The target is an NlpC/P60 family protein from Actinomycetes, possibly a single domain of it.

Target sequence: MTVLALAATAGPALAATPAAPAASIAGSNLGGAALRAALTQQGKPYVWGAAGPGAYDCSGLVQWAFKQTGRALPHNAAMQSTLGAPVAPSQLRPGDLVFFYSPVSHVGIYVGDGRILHASTTGQPVKISSMKGMPFHNARRL

Starting minibinder sequence: MNRLNVFQIMQGIADENHPHMTAREFEELAEEFFRFLRENGLRQFLAEEDDEEEEEFERHQRQVRRMILQFAREFMRRRQ

Co-folded model of the target and the binder:
């Protein structure tokens, strides 16, 4: 069975990626992988100051999620809001980080359709919420 | 402006200015601040959603958020 050989050739010489979009790989597009990791954390409680694996605050969830991809982030939403490439609201895609309030005090991971995955507040689990109820500040792509 | 927004503003103040506070202390402080807001009638700064005047609604919401930020900062500083 050579199915493993196909997976093993997903970067054989480091020179070429057979099927991956070059811009995604070259641009350090870790957001999709981080989002997939963070989605496994739905249902876990909000606790201010927490960064996993049992509980999260907003920037702790993001920090934990990107840690699973090998990217270290600070446990602070305002600091996270300065990292990576800026993203216009019209260009948001799943895995982008969306920051709220001025000064920045909240962050979630975009899932599409105006919604984010986040640890929102005490008494709520990590969940997907509409962005409508929180004032947009900026967005970043890591 | 609703309870979620105020909580998330306080989250940022704590992250910036109160890094050694415990999660329990933060929760207690947040509950005290919510009680303070109710007892002092500060809900007047929360805008009702009004789709018909969205730009004016946004300016009002920004004003309310600035005032809540100022009040929350003072409240949390005094509880040091």
């Amino acid at each position: 069975m050579t199915v493993l050989a196909l997976a093993a050739t997903a970067g054989p010489a480091l020179a070429a990626t057979p099927a991956a979009p070059a811009a995604s790989i070259a641009g350090s597009n870790l957001g999709g992988a981080a989002l997939r990791a963070a989605l496994t954390q739905q249902g876990k409680p909000y606790v201010w100051g927490a960064a996993g694996p049992g509980a999260y605050d907003c920037s702790g969830l993001v920090q934990w999620a990107f840690k699973q991809t090998g990217r270290a982030l600070p446990h602070n939403a305002a600091m996270q809001s300065t990292l990576g490439a800026p993203v216009a609201p019209s260009q948001l895609r799943p895995g982008d980080l969306v920051f709220f309030y001025s000064p920045v005090s909240h962050v979630g991971i975009y899932v599409g359709d105006g919604r984010i995955l986040h640890a929102s507040t005490t008494g709520q689990p990590v969940k997907i919420s509409s962005m409508k109820g929180m004032p947009f500040h900026n967005a970043r792509r890591l | 402006m609703n309870r979620l927004n105020v909580f998330q503003i306080m989250q940022g103040i704590a992250d910036e200015n109160h890094p050694h506070m415990t999660a329990r202390e933060f929760e207690e402080l947040a509950e005290e601040f919510f009680r303070f807001l109710r007892e002092n009638g500060l809900r007047q700064f929360l805008a009702e959603e009004d789709d018909e005047e969205e730009e004016e609604f946004e300016r009002h919401q920004r004003q309310v958020r600035r005032m809540i930020l100022q009040f929350a900062r003072e409240f949390m500083r005094r509880r040091q």

Every structure and outcome described here was computed, and none was measured in an experiment.

## Variant 1: Asn5→Gln

The Asn5→Gln variant, changed in the binder's first helix, looked like a far worse binder than the running best (the starting design) in the predictions. Asn5 had rested against the target's Tyr101 and hydrogen-bonded to it and to the Gly133 backbone. With glutamine, the binder could not be placed reliably. The amide was the same but one carbon farther out, so it may have overshot its partners.

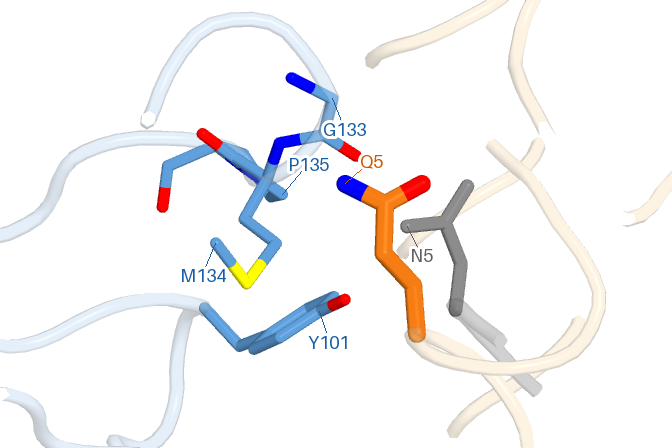
Asn5→Gln laid onto the earlier pose, with the old side chain gray, the new one orange and target residues Tyr101, Gly133, Met134 and Pro135 blue. Each close-up shows one of several predicted models, with close polar atoms joined by dashes; the text counts only contacts that most of the models share.

## Variant 2: Phe7→Leu

Phe7→Leu, also in the first helix, sent predicted binding sharply down from the running best. Phe7 had lain against the target's Tyr46, Thr121 and Thr122, whereas leucine reached only the threonines. The binder's Gln11 also lost touch with target Cys58, and its Asp15 stopped hydrogen-bonding to target Trp48. Being hydrophobic was apparently insufficient without a ring broad enough to reach Tyr46.

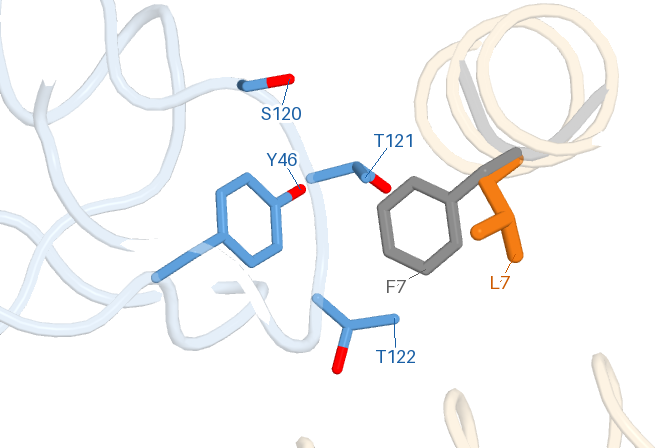
Phe7→Leu with target residues Tyr46, Thr121 and Thr122.

## Variant 3: Gln8→Leu

In the Gln8→Leu variant, modelled recognition of the target improved over the running best. Gln8, in the first helix, had hydrogen-bonded to the target's Tyr101, His106 and Ser120 backbone. Leucine gave up those bonds but stayed against both rings, kept the main-chain bond to Ser105 and reached Met134.

Elsewhere, binder Phe57 and Arg65 gained contact with target Pro135 and Pro103, respectively, while Leu4 lost Ser120 and Gln11 lost Cys58 and its bond to His106. The added nonpolar contact may have outweighed these losses. Leu8 was carried forward.

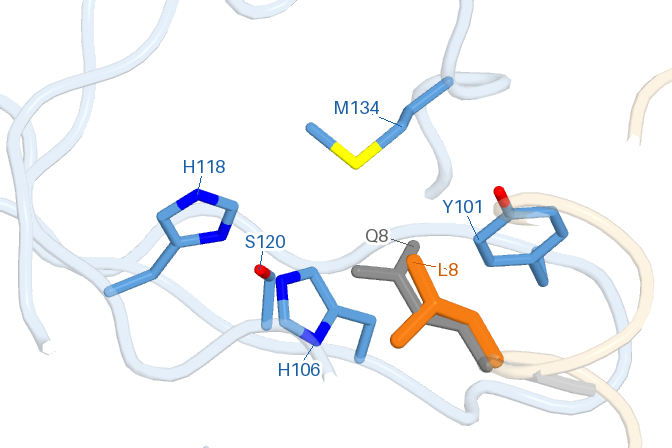
Gln8→Leu with target residues Tyr101, His106, Ser120 and Met134.

## Variant 4: Phe7→Asn and Gln11→Ile

After Phe7→Asn and Gln11→Ile, the binder showed a large loss in predicted affinity relative to the running best, and no dependable complex emerged. Asparagine removed the ring that had met the target's Tyr46, Thr121 and Thr122. Isoleucine, one helical turn along, could not reproduce Gln11's hydrogen bonds to Tyr46 and the Ser105 backbone. Either change could have been responsible.

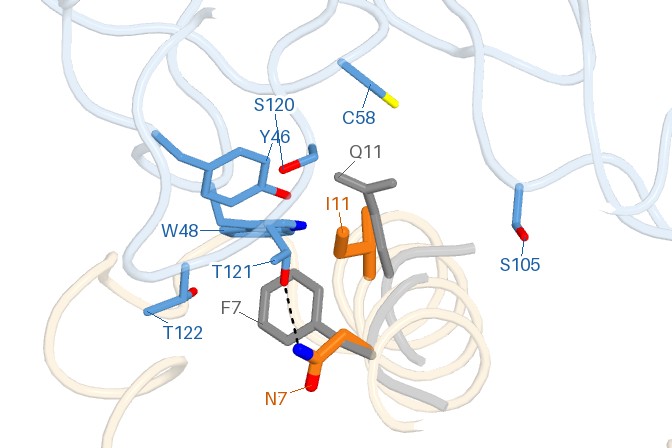
Phe7→Asn and Gln11→Ile with target residues Tyr46, Ser105, Thr121 and Thr122.

## Variant 5: Gln11→His

The Gln11→His variant was predicted to be a much poorer binder than the running best. Histidine kept the hydrogen bond to the target's Tyr46 and pressed against Tyr46, Trp48, Asp57 and Cys58, while binder Leu8 gained contact with Ser120. However, Gln11's bond to the Ser105 backbone disappeared, as did binder Asp15's bond to Trp48. The rigid ring probably fitted this polar site less well than a flexible amide.

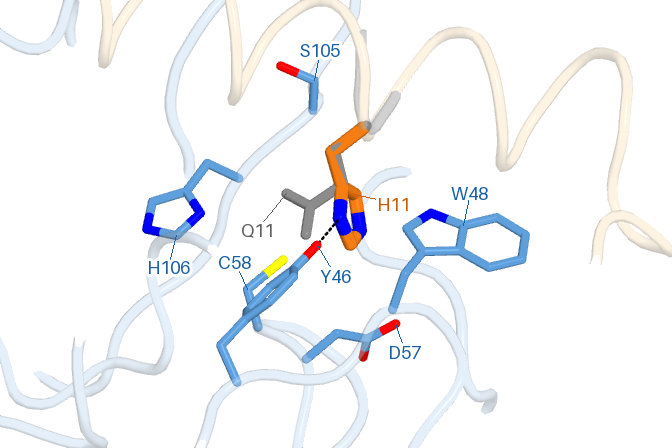
Gln11→His with target residues Tyr46, Trp48, Asp57, Cys58 and Ser105.

## Variant 6: Leu4→Asp and Glu27→Phe

With Leu4→Asp and Glu27→Phe on the binder, computed binding fell far below the running best, and the binder's position became uncertain. Leu4, early in the first helix, had touched the target's Thr121, and Glu27, in the second, had hydrogen-bonded to Thr122. Placing a charge beside one threonine or losing the bond to the other might have hurt, but the effects could not be separated.

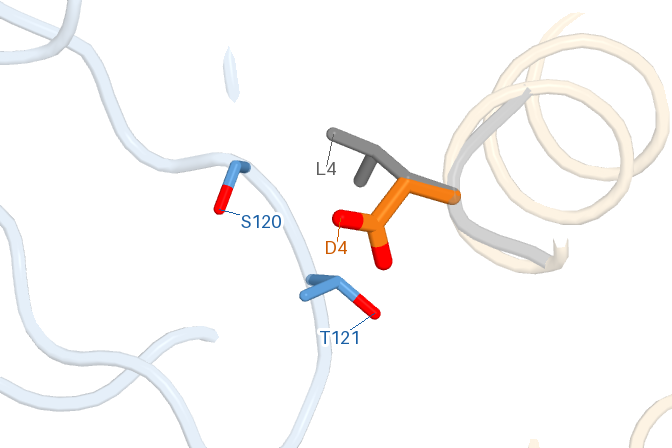
Leu4→Asp laid onto the earlier pose, with target residues Ser120 and Thr121.

## Variant 7: Arg65→Ser

In the Arg65→Ser variant, predicted recognition was better than in the running best. Arg65, in the binder's third helix, had leaned on the target's Pro103, while serine made no consistent contact. The contacts did not explain the gain, although holding a long, charged side chain against proline may have cost more than it returned. Ser65 was carried forward with Leu8.

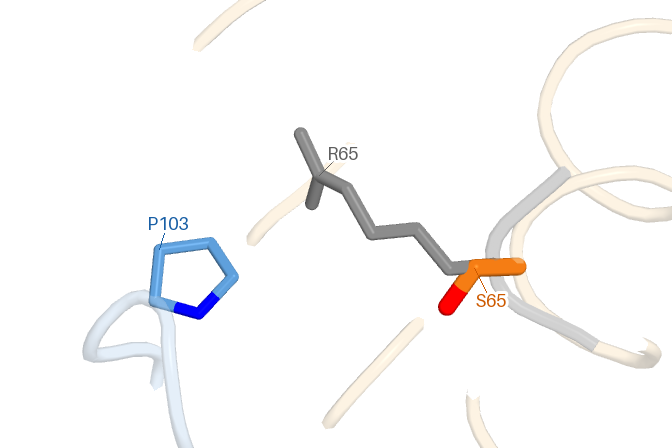
Arg65→Ser with target residue Pro103.

## Variant 8: Leu8→Val

After Leu8→Val, the binder's expected affinity dropped steeply relative to the running best. Leu8 had nestled among the target's Tyr101, His106 and Met134, with its main chain bonded to Ser105. The valine variant had no trustworthy binding arrangement. Valine is shorter and branches beside the backbone, so it probably could not fill the space that both leucine and glutamine had occupied.

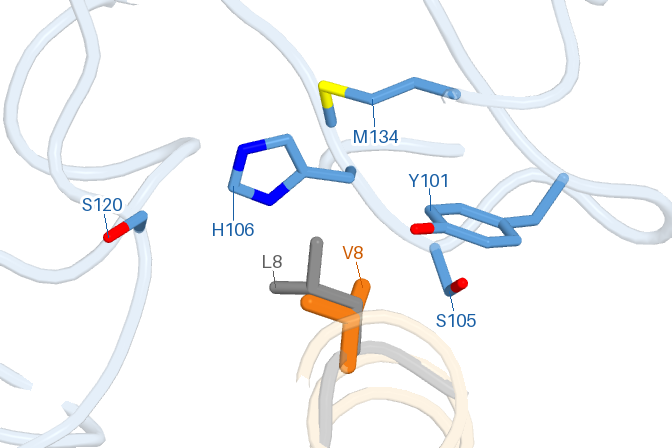
Leu8→Val with target residues Tyr101, Ser105, His106 and Met134.

## Variant 9: Gln11→His

The Gln11→His variant, now carrying Ser65, looked like a worse binder than the running best in the model. As before, histidine bonded to the target's Tyr46 and also touched Trp48, Asp57 and Cys58, while the hydrogen bonds from position 11 to the Ser105 backbone and from binder Asp15 to Trp48 were lost. The repeat suggested that extra contact could not replace these particular bonds.

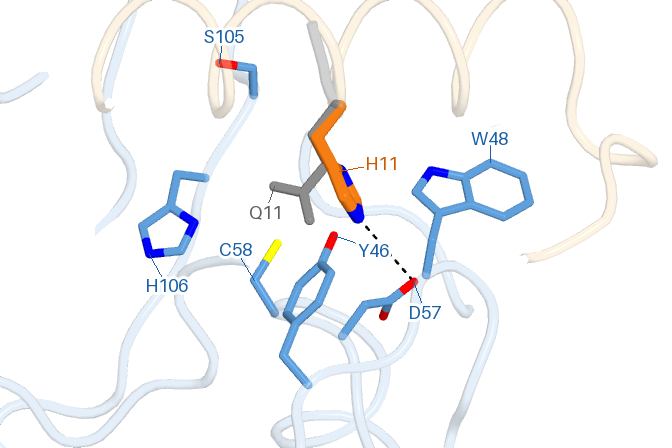
Gln11→His with target residues Tyr46, Trp48, Asp57, Cys58 and Ser105.

## Variant 10: Asn5→Gln

Asn5→Gln on the updated binder left predicted binding far below the running best. Asn5 had still been bridging the target's Tyr101 and Gly133 backbone through hydrogen bonds, and glutamine again gave no credible placement. Seeing this in two backgrounds strengthened the inference that the site needed its amide at asparagine's shorter reach.

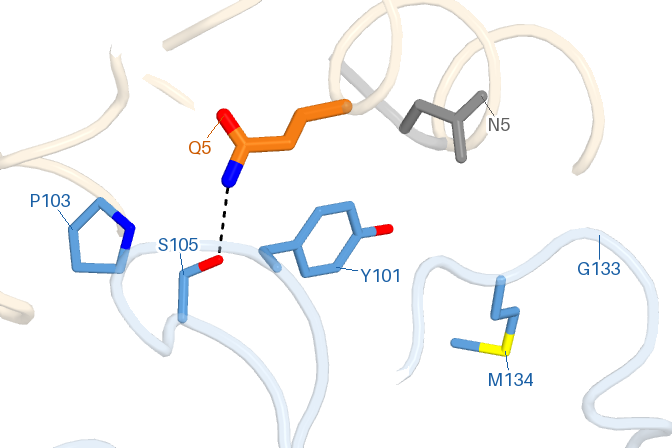
Asn5→Gln with target residues Tyr101, Gly133 and Met134.

## Variant 11: Phe7→Tyr

In the Phe7→Tyr variant, computed recognition was poorer than in the running best. Tyrosine preserved the ring's contact with the target's Tyr46 and Thr121, and exchanged snug contact with Thr122 for hydrogen bonds to its side chain and backbone. Binder Gln11 also gained contact with Trp48. The new bonds may not have repaid the cost of stripping water from the hydroxyl. Still, the loss was milder than with leucine, consistent with a preference for a ring.

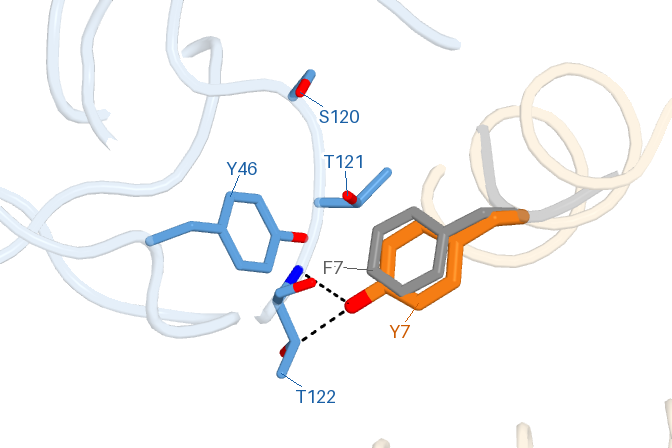
Phe7→Tyr with target residues Tyr46, Thr121 and Thr122.

## Variant 12: Asp15→Ile

After Asp15→Ile in the first helix, the binder was predicted to have much less affinity than the running best. Asp15 had hydrogen-bonded to the target's Trp48 while sitting near the target's Asp57, which shares its negative charge. Isoleucine removed that potential repulsion and lay against Trp48, but could not accept a hydrogen bond. The bond apparently mattered more than the charge relief.

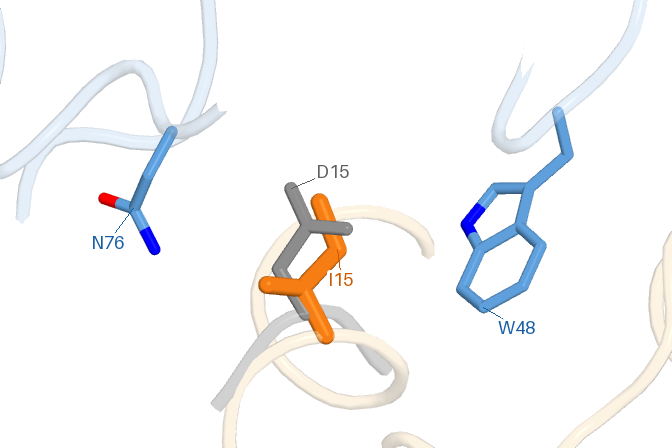
Asp15→Ile with target residues Trp48 and Asn76.

## Variant 13: Asp15→Asn

The Asp15→Asn variant came out as a far weaker predicted binder than the running best. Although similar in shape to aspartate, asparagine lost the bond to the target's Trp48 and only grazed Trp48, His75 and Asn76. Binder Phe7 also lost Thr122, and Leu8 lost its main-chain bond to Ser105. A carboxylate is a stronger hydrogen-bond acceptor than an amide, which may explain why neither neutral replacement served.

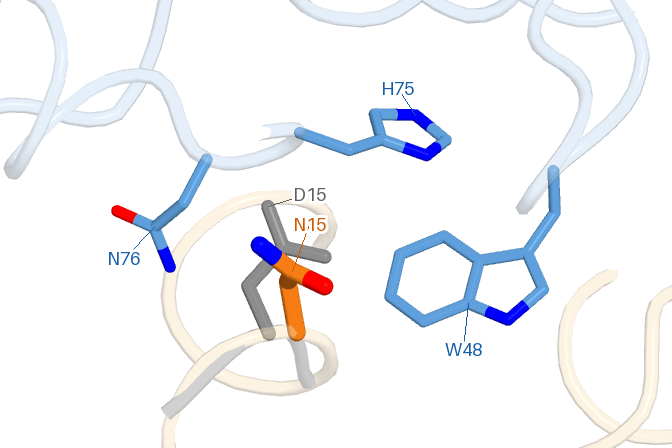
Asp15→Asn with target residues Trp48, His75 and Asn76.

## Variant 14: Ile9→Met

Ile9→Met in the binder's first helix brought modelled binding down sharply against the running best. Both side chains touched the target's Tyr101, so the local contact did not explain the loss. Farther along, binder Gln11 gained contact with Trp48 while Asp15 lost its hydrogen bond to it, suggesting that the longer methionine had shifted how the helix sat.

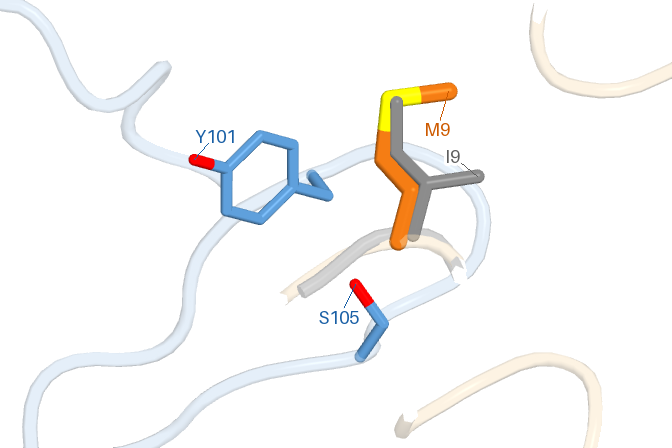
Ile9→Met with target residues Tyr101 and Ser105.

## Variant 15: Asn5→Trp and Ala14→Gly

In the variant combining Asn5→Trp and Ala14→Gly, predicted recognition was much poorer than in the running best, and no convincing complex formed. Tryptophan put a bulky ring where Asn5 had bonded to the target's Tyr101 and Gly133. Glycine removed the methyl group that had touched target Trp48, and it also tends to loosen helices. Neither change could be singled out.

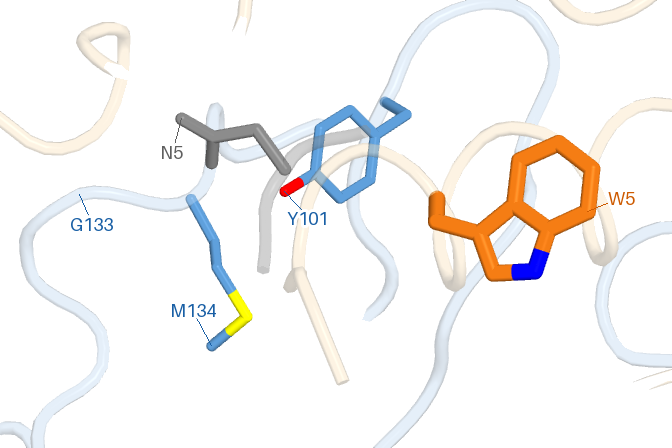
Asn5→Trp laid onto the earlier pose, with target residues Tyr101, Gly133 and Met134.

## Variant 16: Leu4→Gln and Leu8→Gln

After Leu4→Gln and Leu8→Gln, the binder showed a gain in predicted affinity over the running best. Gln4 touched the target's Thr121 as leucine had. Gln8 gave up Met134 but restored the hydrogen bonds to Tyr101, His106 and the Ser120 backbone, and binder Gln11 recovered its contact with Cys58 and its bond to His106.

The restored polar network was a tempting explanation, but leucine had beaten glutamine at position 8 when changed alone. The gain could therefore have come from Gln4 or from the combination in this background. Both changes were carried forward with Ser65.

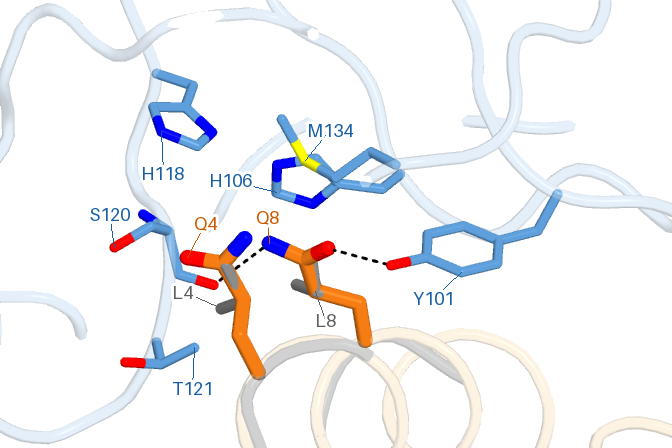
Leu4→Gln and Leu8→Gln, with the old binder laid onto the new pose beside target residues Tyr101, His106, Ser120, Thr121 and Met134.

## Variant 17: Gln8→Ser

The Gln8→Ser variant looked like a far worse binder than the running best in the predictions, and its placement was unresolved. Serine is polar, but was probably too short to lie against the target's Tyr101 and His106 or to reach the Ser120 backbone as Gln8 had. Together with valine, it suggested that length mattered more than polarity here.

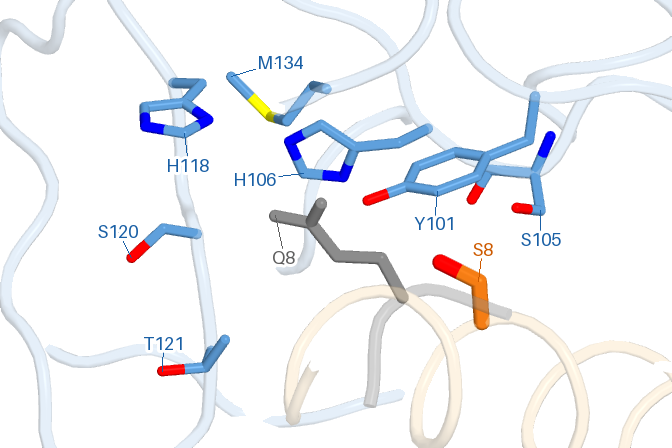
Gln8→Ser laid onto the earlier pose, with target residues Tyr101, His106 and Ser120.

## Variant 18: Phe26→Met

Phe26→Met in the binder's second helix left predicted binding about level with the running best. Methionine lay against the target's Trp48 as phenylalanine had, although binder Gln11 no longer fitted closely against Tyr46. A sizeable nonpolar side chain seemed sufficient here, with or without a ring. Phe26 was retained.

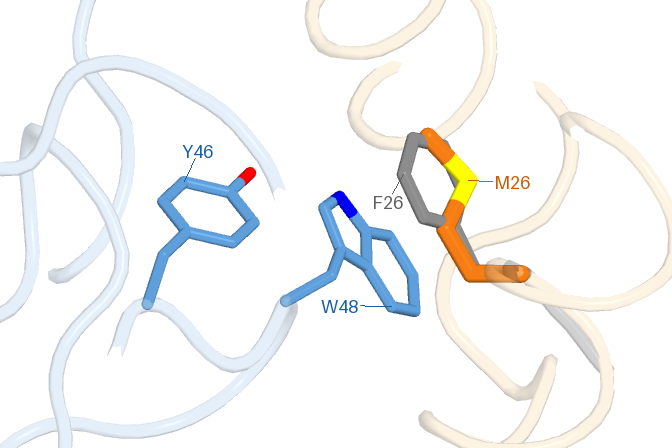
Phe26→Met with target residues Tyr46 and Trp48.

## Variant 19: Ile9→Val

In the Ile9→Val variant, computed recognition roughly equalled that of the running best. Valine kept the contact with the target's Tyr101. Like isoleucine, and unlike methionine, it is compact and branches next to the backbone, which may be the shape this position favored. Ile9 was retained.

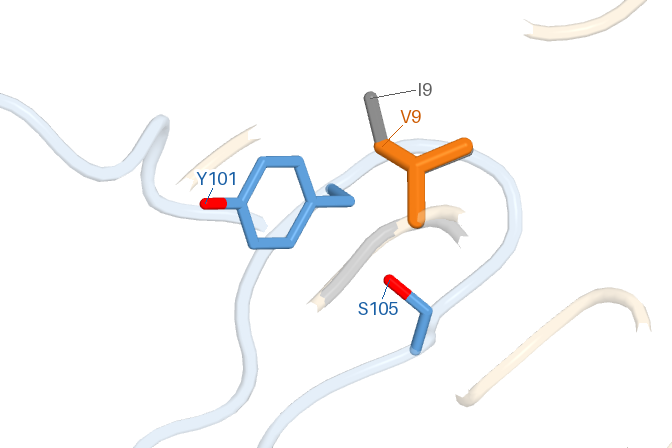
Ile9→Val with target residues Tyr101 and Ser105.

## What the predictions favored

The best design overall was variant 16, a far better predicted binder than the start, with a confidently modelled interface. Because position 8 had returned to glutamine, it differed from the start only by Leu4→Gln and Arg65→Ser.

Final sequence: MNRQNVFQIMQGIADENHPHMTAREFEELAEEFFRFLRENGLRQFLAEEDDEEEEEFERHQRQVSRMILQFAREFMRRRQ

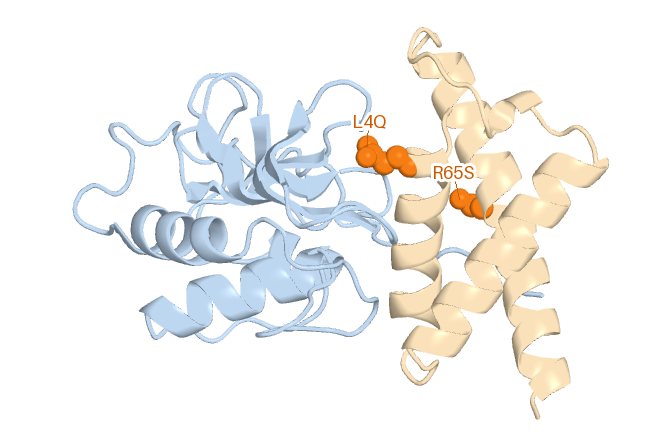
The final complex, with the target pale blue, the binder pale orange and the side chains that differ from the start shown as orange spheres.

The binder's first helix carried most of the interface. The predictions favored Asn5's short amide between the target's Tyr101 and Gly133, and Phe7's plain aromatic ring against Tyr46, Thr121 and Thr122. Binder position 8 needed the reach of glutamine or leucine to meet target Tyr101 and His106, while position 9 suited isoleucine or valine beside Tyr101. Gln11 supplied a flexible amide for the target's Tyr46, His106 and Ser105 backbone. Asp15 supplied a carboxylate for target Trp48, and that bond was missing in several weaker predicted binders.

Around this core, the binder's Ala14, Met21 and Phe26 gave Trp48 nonpolar neighbors, with methionine also tolerated at position 26. In the third helix, Phe57 met target Pro135 and Gln61 bonded to the Ser102 backbone, though neither was varied. Serine was preferred to arginine at binder position 65, and Gln4 was favored as part of a paired change.

The predictions argued against lengthening binder positions 5 or 9, shortening position 8, removing or hydroxylating the ring at 7, placing histidine at 11 and neutralizing Asp15. They favored side chains that closely matched the reach and shape of each site, even over those that made additional contacts.